Our target is a SixA phosphatase family protein from an unclassified Nocardioides.

Here is the target sequence: MPKRTLVLMRHAKSDWSGDEPDLRRPIAKRGTLQASEAGQWLESHLPGLDFVVTSPAKRARSTWKTAGAQFSGKPIVDTDERIYTMEHGDLLAVLRGIDDDISSALMVGHNPGLDELVAQLTGEHVDMVTS

And here is the starting minibinder: QLFPIRKDLTVIIIDADGNTYIINFGDDKYYEAYYYDKDGNLLESKKVPKKDFKKLFKFKLEFQ

Co-folded model of the target and the binder:
């Protein structure tokens, strides 16, 4: 894989109070505040963000909408269903499909898929136990 | 490896050199930050009270 900076973001805190289908489950008000804080921090430290790919889930798209409101730039933004379905190897395949010209990319997704992806990307260098 | 405290809003940065930064924004009172080198060694960890948000901006992420 080309060397680039990868940002992996778990969606913000979900609101479990309703009965909507999982795909449409919203983020909580507290989660919105935290997403804004994360966006401010990212803008200060990673102003060259080129590309964003989110899960189609409302909570993931809303996390990026909230965090992305803090950015002065306009990265390319896409949605990939594989980030929601999280079948084995799919998240790594999403990363490998990103244009080689992209130097820094953000994926907004879910666990356990993000935890597994981190293990794949770092575990190629270190043999460690996850809990 | 699963580093740390897993909370709702977590940002994980893997830089081009293989270093890993983990910042958890999900706690109500603290930002929790961890920095690992490419070999998986923990180099730094801290909890930053949210009232001191500007101190988090001084965490090691000026890379590139």
């Amino acid at each position: 894989m080309p060397k680039r900076t990868l940002v992996l973001m778990r969606h913000a805190k979900s609101d479990w109070s309703g009965d909507e289908p999982d795909l449409r489950r919203p983020i909580a008000k507290r989660g919105t505040l935290q997403a804004s804080e994360a966006g401010q921090w990212l803008e200060s430290h990673l102003p060259g963000l080129d590309f964003v790919v989110t899960s189609p889930a409302k909570r993931a798209r809303s996390t990026w909408k909230t965090a992305g409101a803090q950015f002065s730039g306009k990265p390319i933004v896409d949605t990939d269903e594989r980030i929601y379905t999280m079948e084995h190897g799919d998240l790594l395949a999403v990363l490998r499909g990103i244009d080689d010209d992209i130097s820094s990319a953000l994926m907004v997704g879910h666990n356990p898929g993000l935890d597994e992806l981190v293990a794949q990307l770092t575990g190629e260098h270190v043999d460690m136990v996850t809990s | 490896q699963l580093f740390p405290i897993r909370k709702d809003l977590t940002v994980i940065i893997i830089d081009a050199d293989g270093n890993t930064y983990i910042i958890n924004f999900g706690d109500d009172k603290y930002y929790e930050a961890y920095y690992y080198d490419k070999d998986g060694n923990l180099l730094e960890s801290k909890k930053v009270p949210k009232k001191d948000f500007k101190k988090l901006f001084k965490f090691k992420l000026e890379f590139q």

Every structure and every effect on binding that follows is a computed prediction, with nothing measured.

We begin with L2T/V11G/F53L, which is predicted to be severely damaging. In the starting binder, Leu2 has no lasting contact, Val11 in the first strand lies against target Met9 and Leu42, and helical Phe53 meets target Gln40. The variant cannot be placed reliably. Glycine removes a hydrophobic side chain and favors strands poorly, so V11G is a plausible culprit, though not an isolated one.

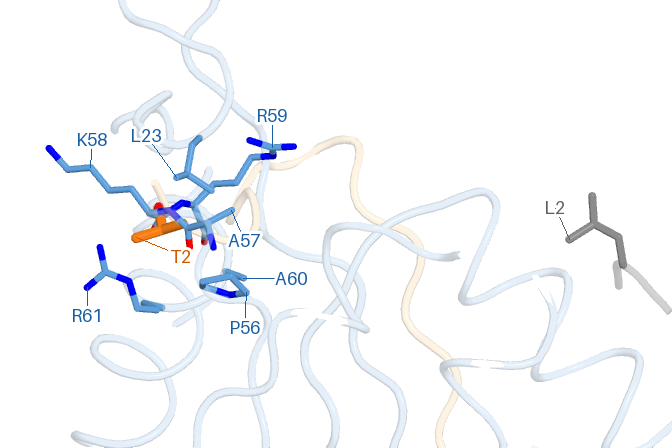
L2T, laid onto the earlier pose near target Leu23 and Pro56 to Arg61, with the old side chain gray, the new one orange and target residues blue. Here and below, any dashes link polar atoms that lie close in one sampled model; the text follows the consensus of the predictions, so the two can differ.

Round two tries L2K/I13V on the starting design, and the pair is predicted to be advantageous. Binder position 2, in the N-terminal loop, still has no regular partner. In the first strand, Val13 touches target Val7 and Trp41, just as isoleucine did. The smaller side chain may fit more comfortably, but the contacts do not explain the gain. Both mutations enter the running best.

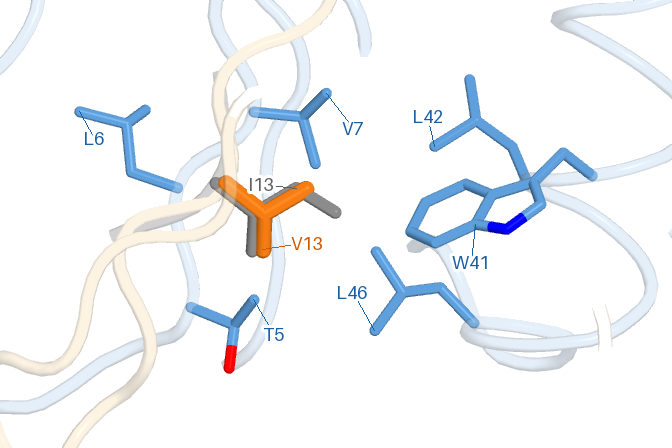
I13V among target Val7, Trp41, Leu42 and Leu46.

Next comes Y21F/F57N/K60Y, also predicted to be advantageous. Binder positions 21 and 60 previously had no stable contacts. Now Phe21, in the second strand, reaches target Trp41, while Tyr60, in the helix, lies against target Trp41 and His45. Nearby, binder Asn57 gives up phenylalanine's broader packing but touches and hydrogen-bonds to target His45. Gathering aromatic rings around the tryptophan probably helps bury it, although the three mutations share the credit. We carry them all forward.

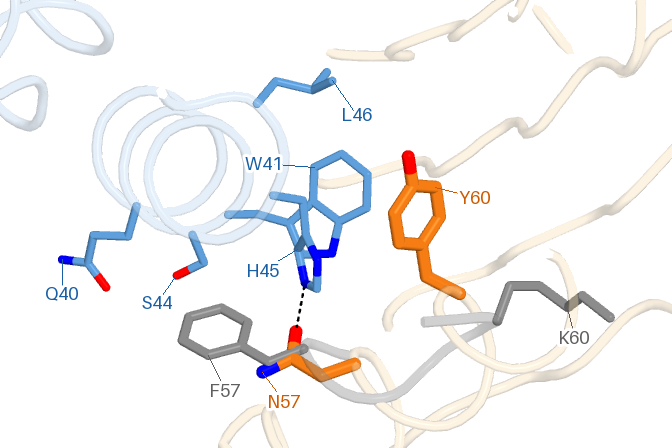
F57N/K60Y beside target Gln40, Trp41, Ser44 and His45.

In round four, K2L/Y60K/L61F is predicted to do severe damage. The binder adopts another pose, with its Leu2 against target Arg96. Binder positions 60 and 61 leave the target's Trp41 and His45 patch, and the new phenylalanine settles at target Gly123 and Glu124. Losing the tyrosine may have freed the helix. We keep the round-three design.

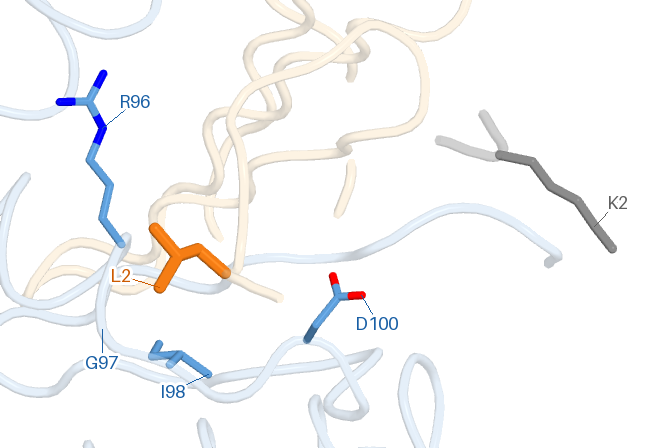
K2L near target Arg96 and Asp100, with the old binder laid onto the new pose.

What about F3H/I23W/Y60F? The prediction is that it is strongly damaging. Binder Phe3 covered target Val118 and Thr122, and the more polar histidine finds no consistent contact. Binder Trp23 and Phe60 retain their predecessors' partners, yet the pose shifts and binder Ile5 lets go of target Asn111, Asp115 and Val118. A loosened N-terminal loop may be the cost.

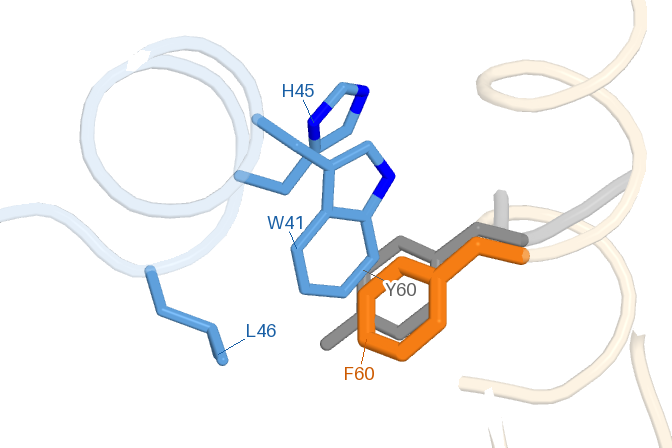
Y60F beside target Trp41, His45 and Leu46.

Round six brings D8Q/V11A/N57D, predicted to be damaging. In the binder's loop, neutral Gln8 cannot keep aspartate's salt bridge to target Arg10, and in the strand, Ala11 only grazes target Met9. Between them, binder Leu9 loses backbone hydrogen bonds to target Arg10 and His11. Since binder Asp57 still engages target His45, I suspect the first two mutations more.

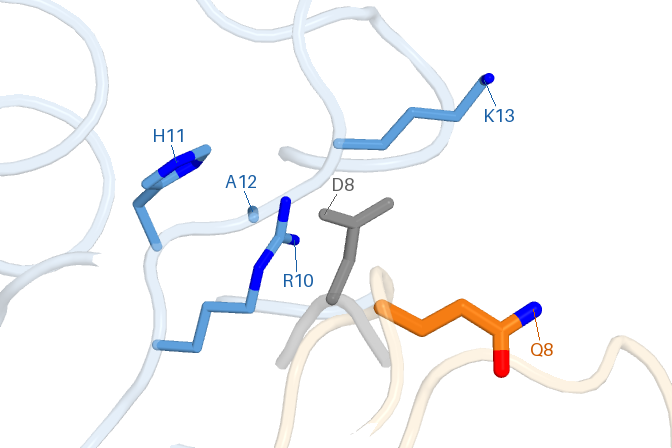
D8Q alongside target Arg10, His11, Ala12 and Lys13.

With V11Y/D28Q/F53S, the predicted damage is large, and no trustworthy pose emerges. Binder Val11 had rested on target Met9, where tyrosine may be too bulky. Binder Asp28 had formed a loop salt bridge with target Arg30, which needs the charge that glutamine lacks. Binder Phe53 had only brushed target Gln40. We cannot separate these effects.

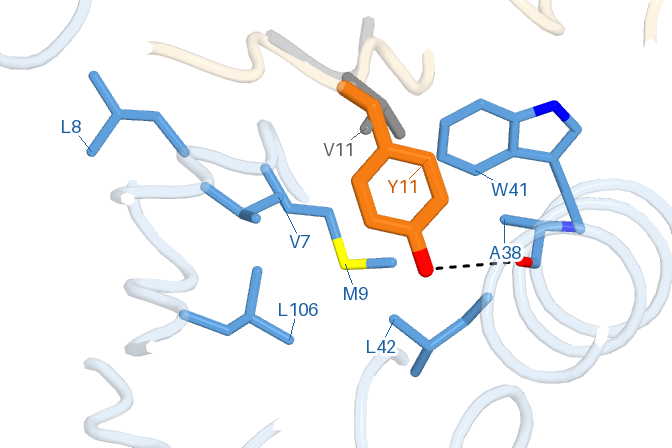
V11Y amid target Val7, Met9, Ala38, Trp41 and Leu42.

Round eight, Q1R/R6Q/D15Q, is predicted to be tolerated, with essentially no net change. Binder position 6 loses its salt bridge to target Asp115 and its backbone hydrogen bond to target Arg10, and position 15 loses only glancing contacts. In a different pose, binder Arg1 pairs with target Asp100. One salt bridge may offset the other, but the running best stays as it is.

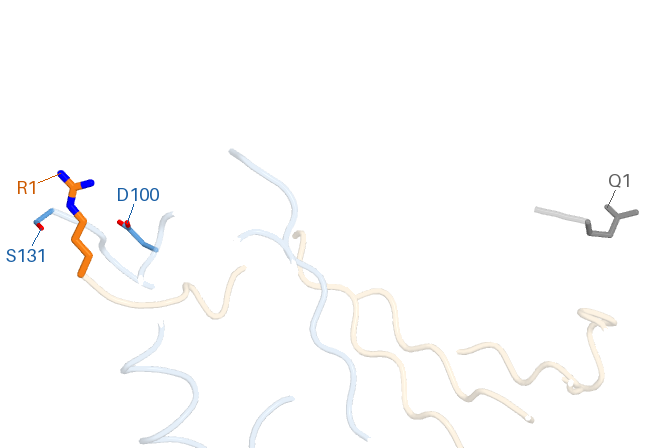
Q1R near target Asp100 and Ser131, with the old binder laid onto the new pose.

Now take N57Y/Y60K, both in the binder's helix. This pair is predicted to be damaging. Tyr57 leans on target Ser44 and gives up asparagine's hydrogen bond to target His45. Lys60 still reaches that histidine but no longer covers target Trp41. A ring at binder position 57 apparently cannot stand in for one at 60.

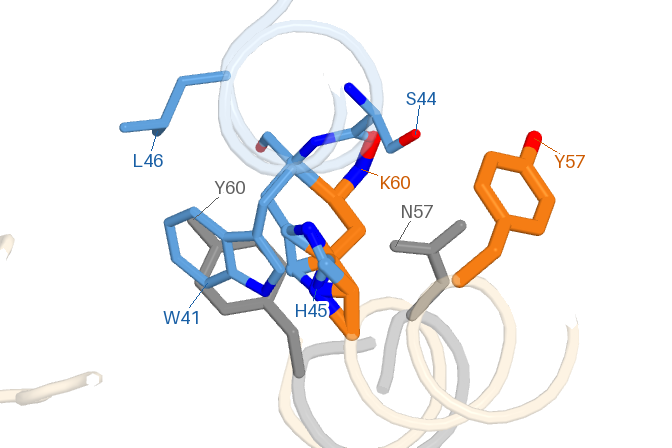
N57Y/Y60K near target Trp41, Ser44 and His45, with the old binder laid onto the new pose.

Round ten introduces L9F/D27E, and the predicted effect is damaging. Binder Leu9 sat among target Met9, Ala12, Gln34 and Ala35. Phenylalanine keeps those partners and adds others, while binder Glu27, in another loop, gains a salt bridge to target Lys13. However, binder Ile5 and Arg6 lose backbone hydrogen bonds to the target. Accommodating the ring may disturb the preceding loop, so added local contact need not mean a better interface.

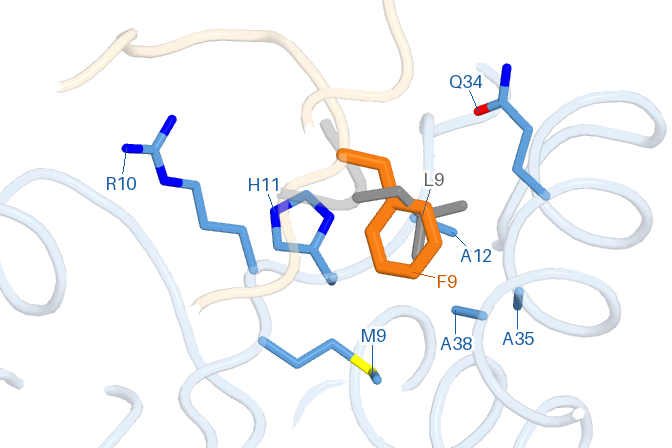
L9F among target Met9, Ala12, Gln34, Ala35 and Ala38.

The loop mutations K7Q/D8E/F25I are likewise predicted to be damaging. Binder Gln7 gains a backbone hydrogen bond to target Arg10, but Glu8 loses the salt bridge to that arginine despite keeping its charge. Binder Phe25 had spanned target Glu37, Ala38 and Trp41, whereas isoleucine meets target Gln34 and Ala38. Side-chain length and shape seem to matter even when the chemical class is preserved.

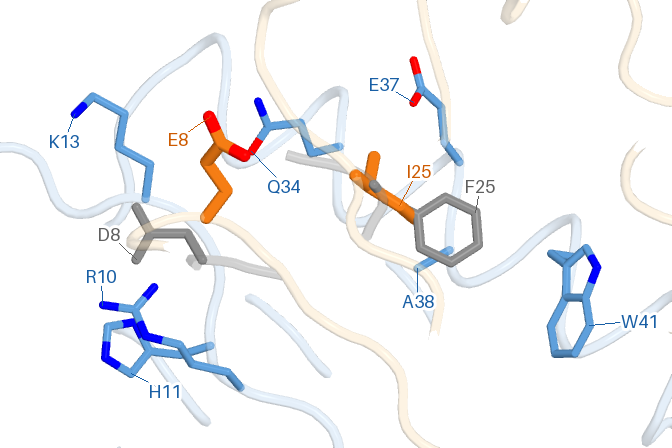
F25I/D8E with target Arg10, Lys13, Gln34, Glu37, Ala38 and Trp41.

Round twelve applies A16S/T20I/F53P, still to the round-three design, and is predicted to be advantageous. Just past the first strand, binder Ser16 keeps alanine's contacts with target Lys3 and Arg4 and adds a backbone hydrogen bond with the latter, plausibly extending the strand pairing. Binder Ile20 only skims the target, and Pro53 makes no lasting contact. Meanwhile, the binder's first three residues gather at target Asp115, although its Asp8 loses the salt bridge to target Arg10. No single mutation can claim the gain, and all three join the running best.

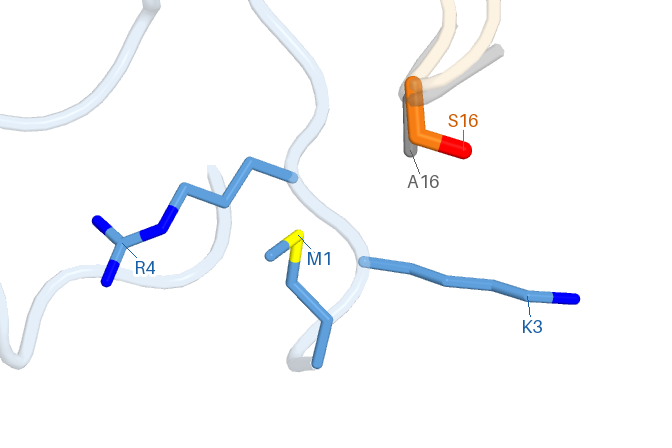
A16S beside target Met1, Lys3 and Arg4.

On that background, D8Y/I14Y/Y60L is predicted to be highly damaging. Binder Asp8 had only fleeting contacts, but Ile14 was paired with target Leu6 through both backbone and side chain, and Tyr60 covered target Trp41 and His45. None of the replacements holds a contact, and the pose shifts. Disturbing the strand and helix anchors together is a likely explanation.

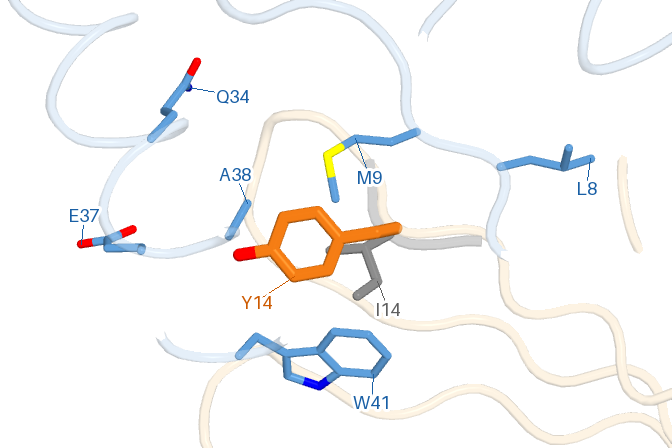
I14Y near target Leu8, Met9, Ala38 and Trp41, with the old binder laid onto the new pose.

For K2R/T10E, in round fourteen, the prediction is again severe damage. Binder Glu10 preserves the strand's backbone hydrogen bond with target Arg10, but gains no salt bridge despite the opposite charges. Binder Arg2 loses lysine's backbone hydrogen bond to target Asp115, and its neighbors release that aspartate too. This loss may contribute, as may glutamate's weaker preference for strands compared with threonine.

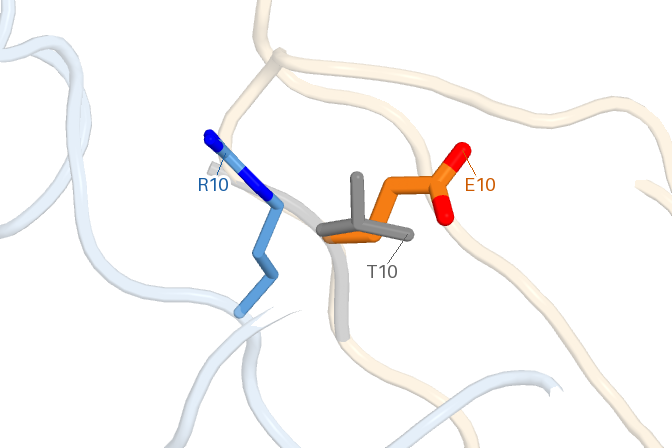
T10E next to target Arg10.

We move to V11D/Y31H, which is predicted to be very damaging. The binder has no dependable placement. Its Tyr31, in the third strand, had hardly reached target Glu37, while its Val11 lay against target Met9. The aspartate is the likelier problem, since burying a charge against a hydrophobic side chain is costly.

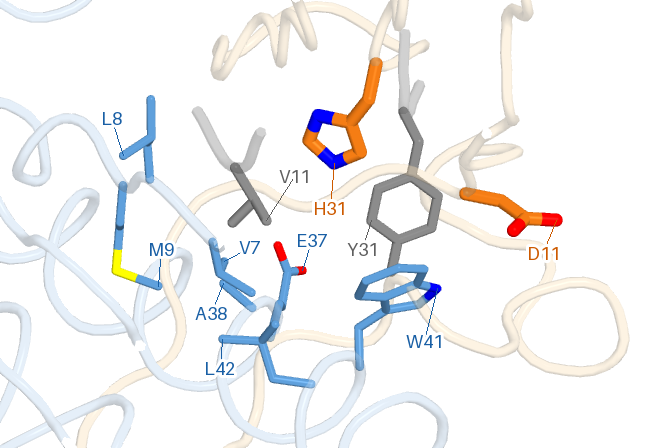
V11D/Y31H, laid onto the earlier pose near target Met9, Glu37, Trp41 and Leu42.

Round sixteen restores three starting residues through V13I/S16A/I20T, a combination predicted to be strongly damaging. Binder Ile13 keeps target Trp41 but trades target Leu46 for Val7. Binder Ala16 stops packing against target Lys3 and Arg4 yet retains the backbone hydrogen bond, so that bond does not require serine. Binder position 20 stays peripheral, and the N-terminus loses contacts with target Asp115. These modest changes only partly explain so large an effect.

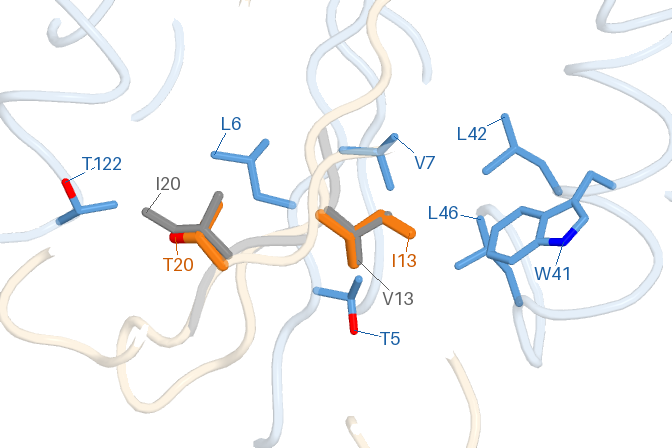
V13I/I20T with target Val7, Trp41, Leu46 and Thr122.

In round seventeen, Q1R/F3Y/F25Y is predicted to be damaging. The pose shifts, and binder position 1 leaves target Asp115. Binder position 3 moves from target Val118 and Ala119 to Trp41 and His45, while binder position 25 moves from target Glu37 and Ala38 to Leu121, Thr122 and His125. Both tyrosines find hydrogen bonds, but these apparently do not repay the lost arrangement.

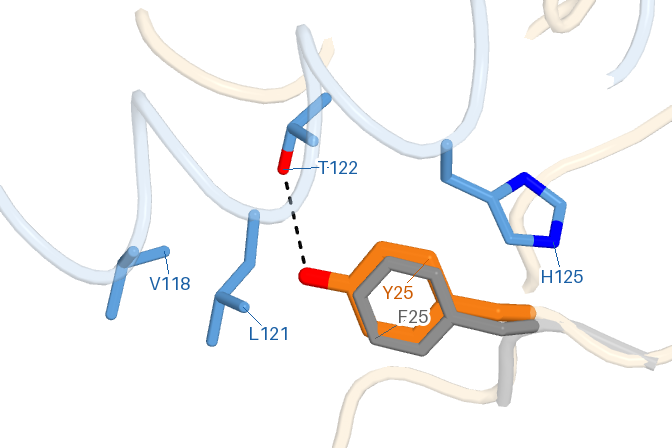
F25Y near target Val118, Leu121, Thr122 and His125, with the old binder laid onto the new pose.

That leaves the round-twelve design as the overall best, carrying L2K/I13V/A16S/T20I/Y21F/F53P/F57N/K60Y. Its interface is modelled with confidence, and it is predicted to bind far better than the starting design.

Here is its sequence: QKFPIRKDLTVIVIDSDGNIFIINFGDDKYYEAYYYDKDGNLLESKKVPKKDPKKLNKFYLEFQ

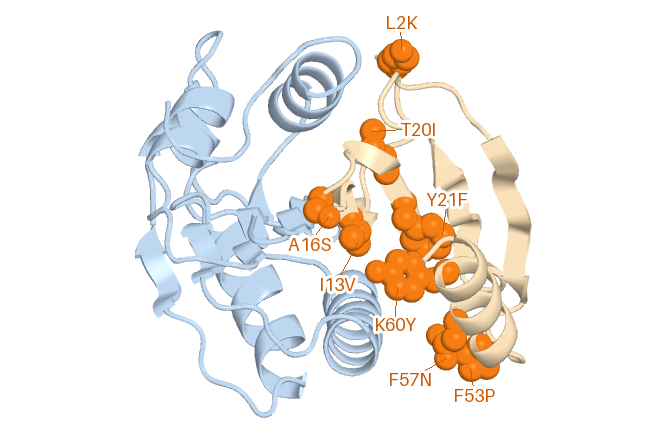
The whole final complex, with the target pale blue, the binder pale orange and side chains that differ from the start as orange spheres.

So what does this target want? Remembering that the mutations always came in groups, the predictions favor a binder strand whose positions 10, 12, 14 and adjoining 16 pair through the backbone with target Arg10, Leu8, Leu6 and Arg4. Beta-branched residues suit that strand: threonine at 10, valine at 11 and 13, and isoleucine at 12 and 14. Just before it, leucine at 9 fits between target Met9 and the helix bearing Gln34 and Ala35.

Around target Trp41 and His45, they favor hydrophobic cover from binder Phe21, Ile23, Leu56 and Tyr60, with Asn57 as a compact hydrogen-bonding partner. Binder Phe25 covers target Glu37 and Ala38, and binder Asp28 and Lys50 supply opposite charges for target Arg30 and Glu37. On the other flank, the favored N-terminal loop offers its backbone to target Asp115, with hydrophobic side chains at binder positions 3 and 5.

The predictions disfavor combinations that shrink, enlarge or charge binder Val11, replace its Tyr60, put rings at positions 9 or 14, or place glutamate at 10. Above all, they favor keeping the strand pairing, the cover around the target's tryptophan and the N-terminal loop engaged together.